User: The target is the sulfur transfer protein involved in thiamine biosynthesis from Anoxybacillus, or possibly one domain of it.

Target sequence: MRCIINGEMIDLPAHIRTVAQLLHHFHIHEKIAIVEINMEIIPKAHYGHKQIADGDRIEIVHFVGGG

Starting minibinder: EPLTLEELMEEALEELRSRLSGLPIERIEFVEVEPGVYRIEVDFRTKGGKRRTIESEVKASDDDAEAGFVILARRTRREVIRAANQ

Here is the predicted structure of the unmutated complex.
């Protein structure tokens, strides 16, 4: 599967299907992440079931620190 | 004291202006165009002197508005920088 992530074309392993799995793939903790897919913010409560599709435009921002 | 929506939008705009310092920015506008839909427009000149406009939008609920503004500002900055270098 191929997506545009933070403006770059990225090939993803076929087992990556959800936002939660995507974040884990990049070693990003869900609590410190902000995810947008196709111009819509994905609530953190949806990370476990929100599906990623081929060709999706994804923005990921994550923060160091903070509570 | 939690920030209001207007204060959060002002903070995002201020960060964008700072990260675009050194580019000839003519206008930055940041508005809620309808409930839950936020738009930034940036008018600027490229290194070659051409006028360009970059527009970016995000859809976010009220609970996700601050997260939406972070995304919107960072995507807008990336796109303006890419266009300005062409």
């Amino acid at each position: 599967m191929r997506c545009i992530i933070n403006g770059e074309m990225i090939d993803l392993p076929a087992h990556i299907r959800t936002v939660a799995q995507l974040l884990h793939h990049f070693h990003i903790h869900e609590k410190i992440a902000i995810v947008e897919i196709n111009m819509e913010i994905i609530p953190k409560a949806h990370y476990g079931h929100k599906q990623i599709a081929d060709g999706d435009r994804i923005e990921i921002v994550h923060f160091v620190g903070g509570g | 004291e939690p920030l209001t929506l207007e204060e959060l939008m002002e903070e995002a705009l201020e960060e964008l202006r700072s990260r675009l310092s050194g580019l000839p920015i003519e206008r930055i506008e940041f508005v809620e165009v309808e409930p839950g839909v936020y738009r930034i427009e940036v008018d600027f000149r490229t290194k070659g002197g051409k006028r360009r406009t970059i527009e970016s939008e995000v859809k976010a609920s009220d609970d996700d508005a601050e997260a939406g503004f972070v995304i919107l500002a960072r995507r807008t900055r990336r796109e303006v920088i890419r266009a300005a270098n062409q």

Expert: Every structure and every effect on binding here is computed, judged from a predicted interface rather than measured.

User: Does the variant with R to K at binder position 75 lose affinity for the target?

Expert: No, it is predicted to gain affinity, and becomes the working design. Like arginine, this lysine on the second helix forms a salt bridge with target E36 and rests against target E59. Binder K59 also picks up target M39, so the slimmer side chain may let the surfaces settle better.

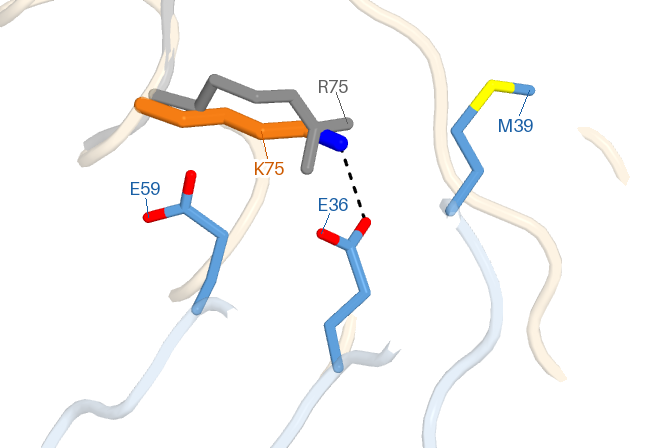
R to K at position 75 (old side chain gray, new orange), with target E36, M39 and E59 in blue. These views use one predicted model apiece and draw its polar contacts as dashes; the text counts only contacts that most of the models share.

User: Do E to S at position 57 and V to I at 58 push affinity up or down?

Expert: Down, by prediction. Both third-strand positions keep their partners, target M39 for 57 and target E36 and I41 for 58. However, binder K59 loses its backbone hydrogen bond to I41, binder A60 leaves I41, and binder V70 leaves target I34, suggesting that the strand sits differently.

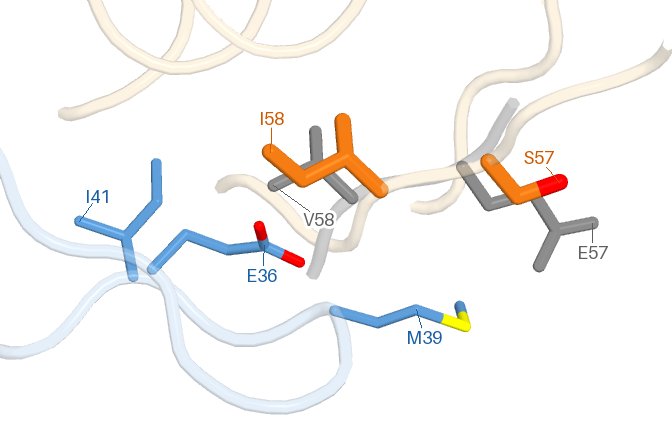
E to S at 57 and V to I at 58, with target E36, M39 and I41.

User: Should I expect A to L at position 60 with I to Y at 71 to leave binding intact?

Expert: Expect a large change for the worse, with no reliable bound structure. Binder A60, in a loop, touched target I41, while helical I71 nestled among target I34, E36, I41, E59 and V61. Either larger side chain could crowd this patch.

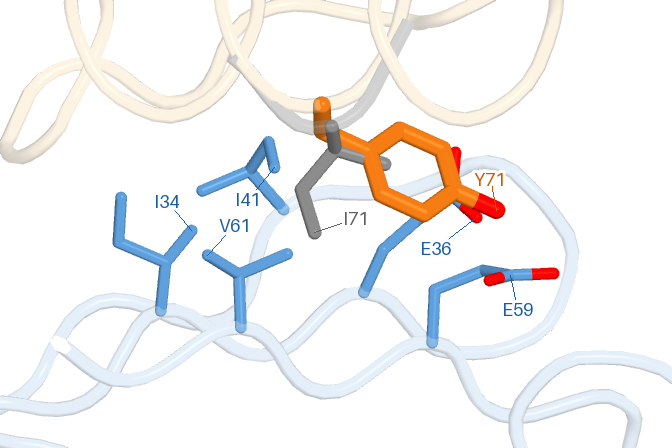
I to Y at 71, laid onto the earlier pose, with target I34, E36, I41, E59 and V61.

User: After V to I at position 58 alone, does the binder bind more or less avidly?

Expert: Much less avidly, the prediction says. Isoleucine still meets target E36 and I41, and binder R78 gains target G7, but binder K59, A60 and V70 suffer the same losses as before. The extra methyl group alone seems enough to disturb the strand pairing.

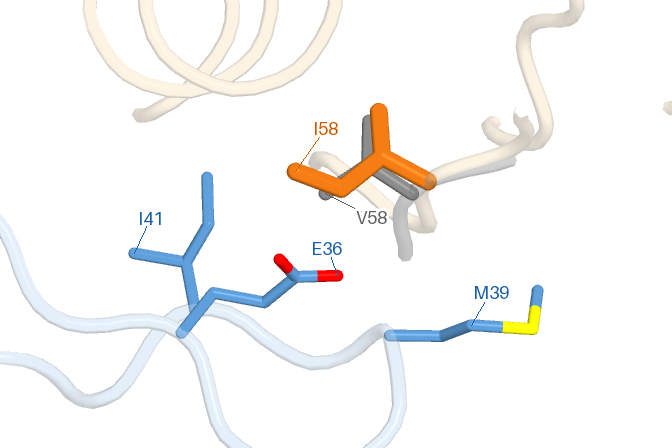
V to I at 58, with target E36, M39 and I41.

User: Does E to D at position 57 with V to L at 58 cost affinity?

Expert: Yes, a large loss is predicted. The shorter aspartate only grazes target M39 and E36, and leucine keeps target I41 but drops E36. Binder V70 and I71 also lose hydrophobic contacts, so the disturbance appears to reach the helix.

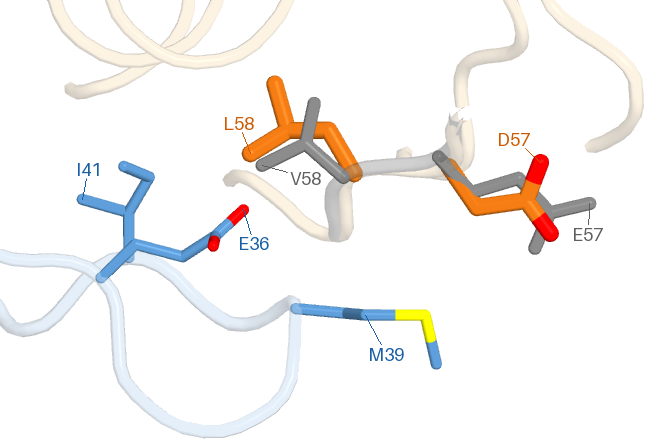
E to D at 57 and V to L at 58, with target E36, M39 and I41.

User: I'd welcome your opinion on A to P at position 60 with V to I at 70: up or down?

Expert: Sharply down, as modelled. Proline hardly reaches target I41, which binder D64 also leaves, and binder R78 loses a hydrogen bond to the backbone of target N6. Position 70 keeps target I34 but trades V61 for F63. A stiffened loop or a bulkier helix face could be responsible.

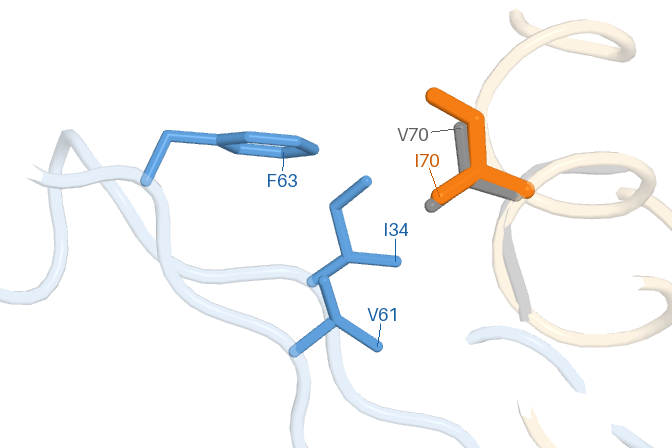
V to I at 70, with target I34, V61 and F63.

User: Will K to R at position 59 leave binding intact, or change it?

Expert: It is predicted to leave it intact, and the working design keeps lysine. Side-chain contact with target M39 goes, but the backbone hydrogen bonds to target M39 and I41 remain. These pair the binder's strand with the target, and either long basic residue apparently supports them.

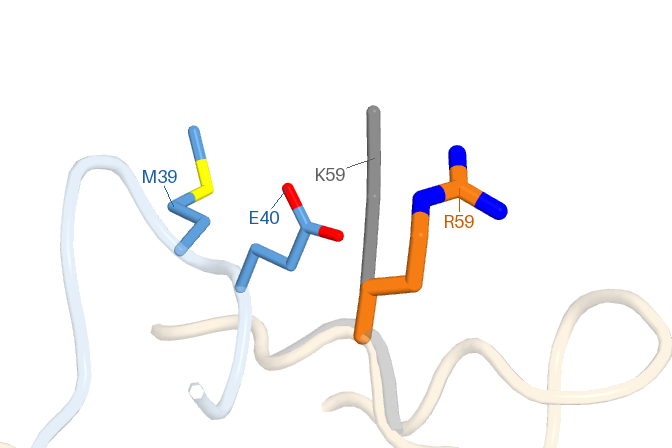
K to R at 59, with target M39 and E40.

User: After L to I at position 5 and I to V at 71, is binding more or less avid?

Expert: More avid, in the prediction, and both enter the working design. Position 5, on the first helix, makes no lasting target contact either way. Valine 71 gives up target V61 but retains I34, E36, I41 and E59. A smaller hydrophobic group may fit more comfortably, though the contacts do not reveal which substitution helps.

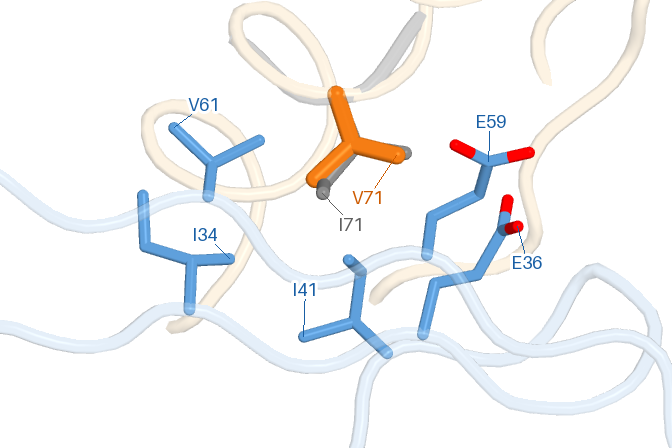
I to V at 71, with target I34, E36, I41, E59 and V61.

User: Does the variant with K to M at position 59 and R to E at 78 lose affinity?

Expert: Yes, heavily by prediction, and no convincing complex forms. Binder K59 lay against target E40, while binder R78 touched target N6 and formed a salt bridge with target E59. Removing one positive charge and reversing another probably suits this acidic surface poorly.

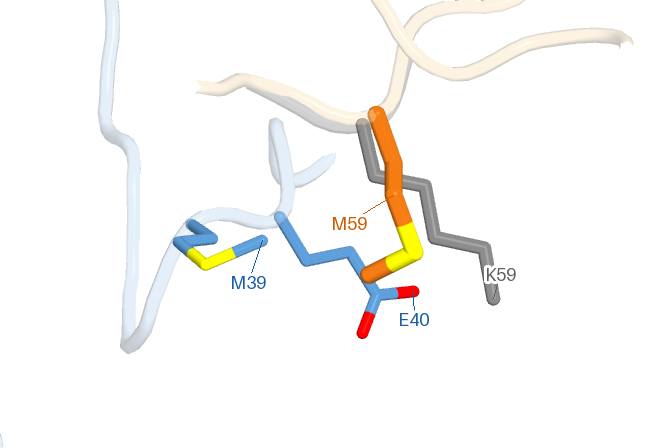
K to M at 59, laid onto the earlier pose, with target M39 and E40.

User: Which way do K to H at position 59 and V to T at 71 push affinity?

Expert: Far down, computationally, leaving the binding mode uncertain. Threonine has valine's shape but brings a hydroxyl to target I34 and I41, while histidine offers little charge beside target E40. Either could contribute.

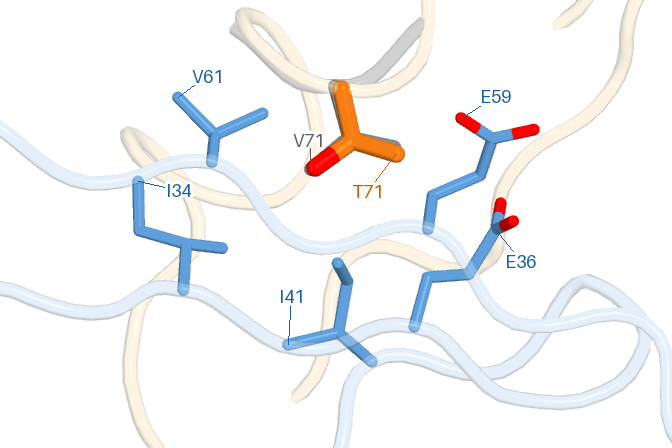
V to T at 71, laid onto the earlier pose, with target I34, E36, I41, E59 and V61.

User: Should I expect K to R at position 59 with V to A at 71 to change binding?

Expert: Yes, expect it to be much worse, without a dependable pose. Arginine 59 was tolerated in an earlier working design, so suspicion falls on alanine, which is probably too small to fill the space between target I34 and I41.

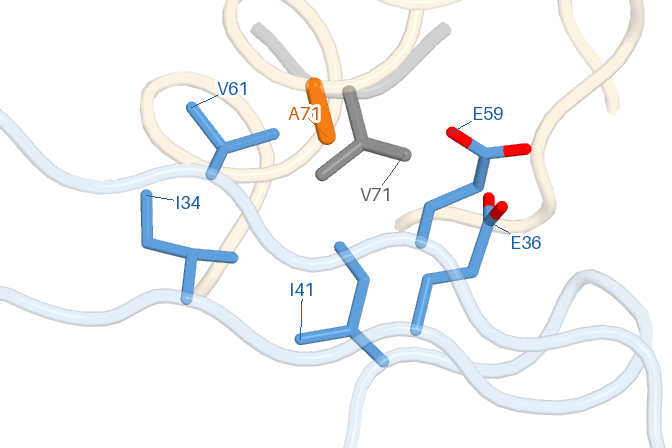
V to A at 71, with target I34, E36, I41, E59 and V61.

User: After V to W at position 70 and R to L at 82, does it bind more or less avidly?

Expert: Far less avidly, as modelled. Tryptophan lies against target F63 instead of I34. Leucine, further along the helix, cannot make arginine's hydrogen bond to the backbone of target G7 and has no consistent partner. Both losses may matter.

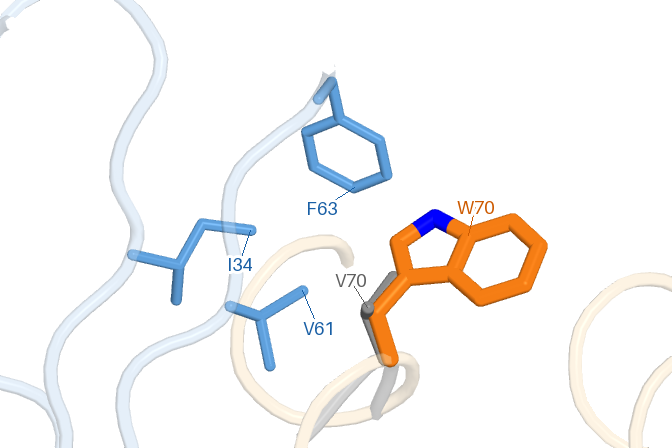
V to W at 70, with target I34, V61 and F63.

User: Is affinity lost with V to R at position 58 and R to T at 78?

Expert: Yes, the predicted loss is large, and the binder finds no credible placement. A long, charged arginine replaces the compact valine against target E36 and I41, while threonine cannot preserve the salt bridge to target E59. Their effects cannot be separated here.

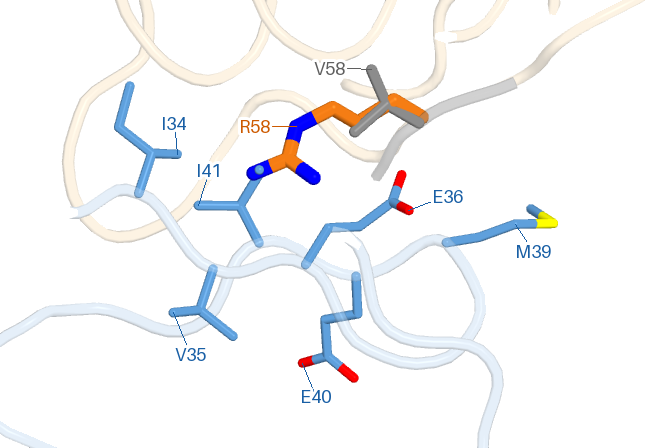
V to R at 58, laid onto the earlier pose, with target residues including I34, E36, M39 and I41.

User: What is your view of V to T at position 70 with K to L at 75: up or down?

Expert: Steeply down in the prediction, with no trustworthy complex. Threonine puts a polar group where valine met target I34, and leucine removes the salt bridge to target E36. Each plausibly mismatches its part of the surface.

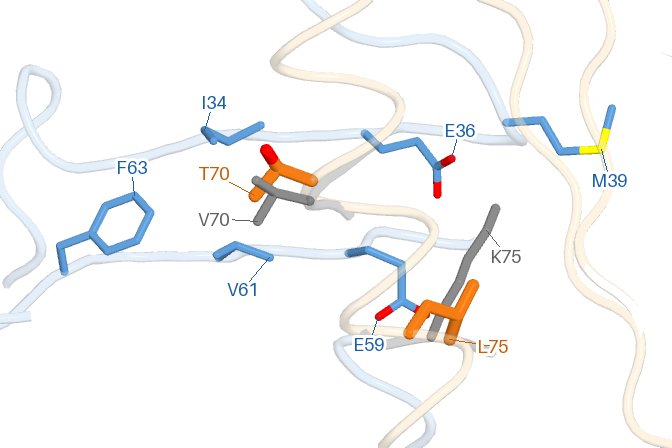
V to T at 70 and K to L at 75, with target residues including I34, E36, E59 and V61.

User: Would V to I at position 58 with K to R at 75 leave binding intact?

Expert: No, it is expected to worsen. Both positions keep their partners, including the salt bridge to target E36, but binder A60 again slips off target I41. That agrees with the earlier predictions favoring valine at 58 and lysine at 75.

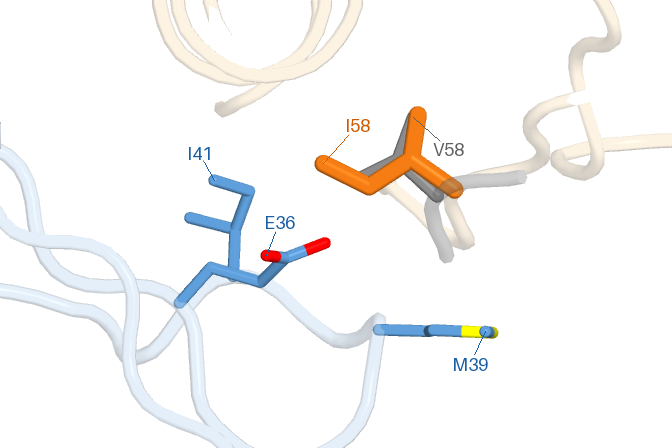
V to I at 58, with target E36, M39 and I41.

User: After D to P at position 64, is binding more or less avid?

Expert: Much less avid, by prediction, with no well-defined pose. Binder D64 touched target I41 from the loop before the second helix. Proline restricts the backbone and lacks an amide hydrogen, so it may distort the link between the binding strand and helix.

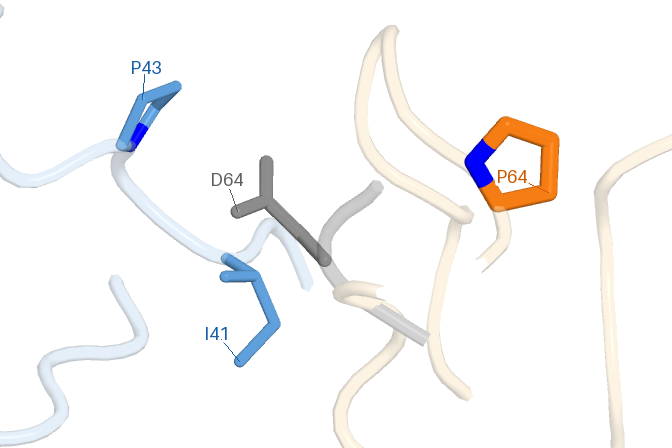
D to P at 64, laid onto the earlier pose, with target I41 and P43.

User: Does the K to A variant at position 75 lose affinity?

Expert: Yes, a severe loss is predicted, and the complex becomes uncertain. Alanine can neither pair with target E36 nor reach along target E59. This substitution stands alone, so it is good evidence that the position needs a long, probably positive side chain.

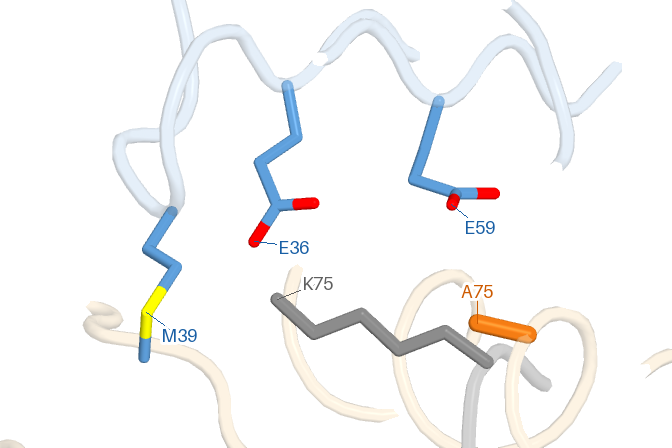
K to A at 75, with target E36, M39 and E59.

User: Do K to S at position 59 and V to F at 71 move affinity up or down?

Expert: Far down, as computed, with no reliable docking. Serine removes the long basic chain beside target E40, and phenylalanine may be too bulky for valine's place against target I34 and I41. That echoes the tyrosine variant, though neither ring is tested alone.

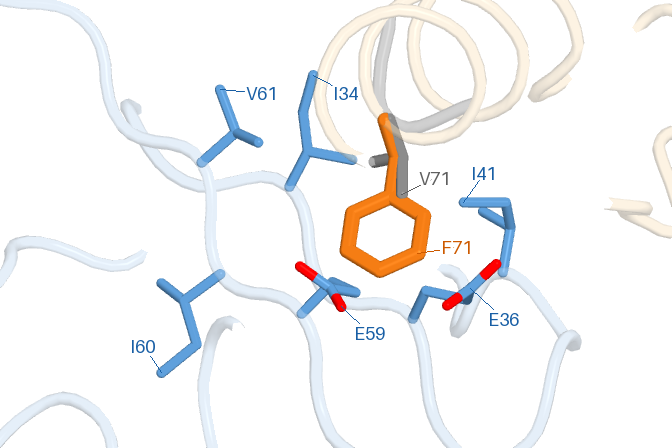
V to F at 71, laid onto the earlier pose, with target residues including I34, E36, I41 and V61.

User: Should I expect A to D at position 67 with G to A at 68 to leave binding intact, or change it?

Expert: Change it for the better, the prediction says, and both join the working design. Aspartate keeps the contact with target I34, while alanine packs against target I41, which glycine only brushed. Binder K59 gains a salt bridge with target E40 but loses its backbone bond to I41, and binder A60 leaves I41 too. Alanine may add packing and steady the helix, but neither substitution can be credited alone.

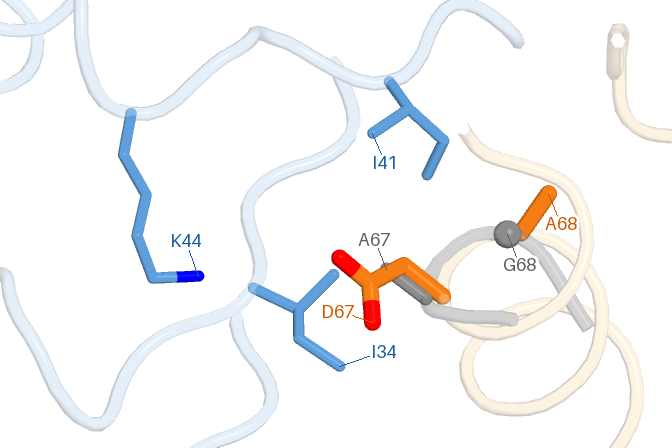
A to D at 67 and G to A at 68, with target I34, I41 and K44.

User: Which design is best overall, and what does this target want?

Expert: The best is that last working design: EPLTIEELMEEALEELRSRLSGLPIERIEFVEVEPGVYRIEVDFRTKGGKRRTIESEVKASDDDAEDAFVVLARKTRREVIRAANQ

It carries L to I at 5, A to D at 67, G to A at 68, I to V at 71 and R to K at 75. Its interface is confidently modelled, and its predicted binding is far better than the starting design's.

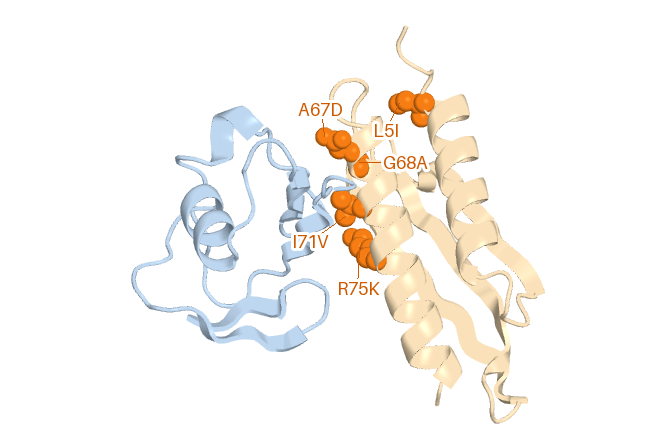
The final complex, target pale blue and binder pale orange, with side chains that differ from the start as orange spheres.

The predictions favor compact hydrophobic side chains around target I34 and I41: valine at binder 70 and 71, and alanine at 68, alongside D67. On the binder's strand, they favor valine at 58 and lysine or arginine at 59, whose backbone pairs with target M39 beside the acidic E40.

Along the helix they favor long positive side chains: binder K75 for target E36, R78 for target E59 and N6, and R82 for the backbone of target G7.

They argue against enlarging binder 58, putting proline at 64 or trimming 75 to alanine. Less certainly, since these substitutions come in pairs, they disfavor aromatic or polar residues at 70 and 71, alanine at 71, leucine or proline at 60, and removing the positive charge at 59, 78 or 82.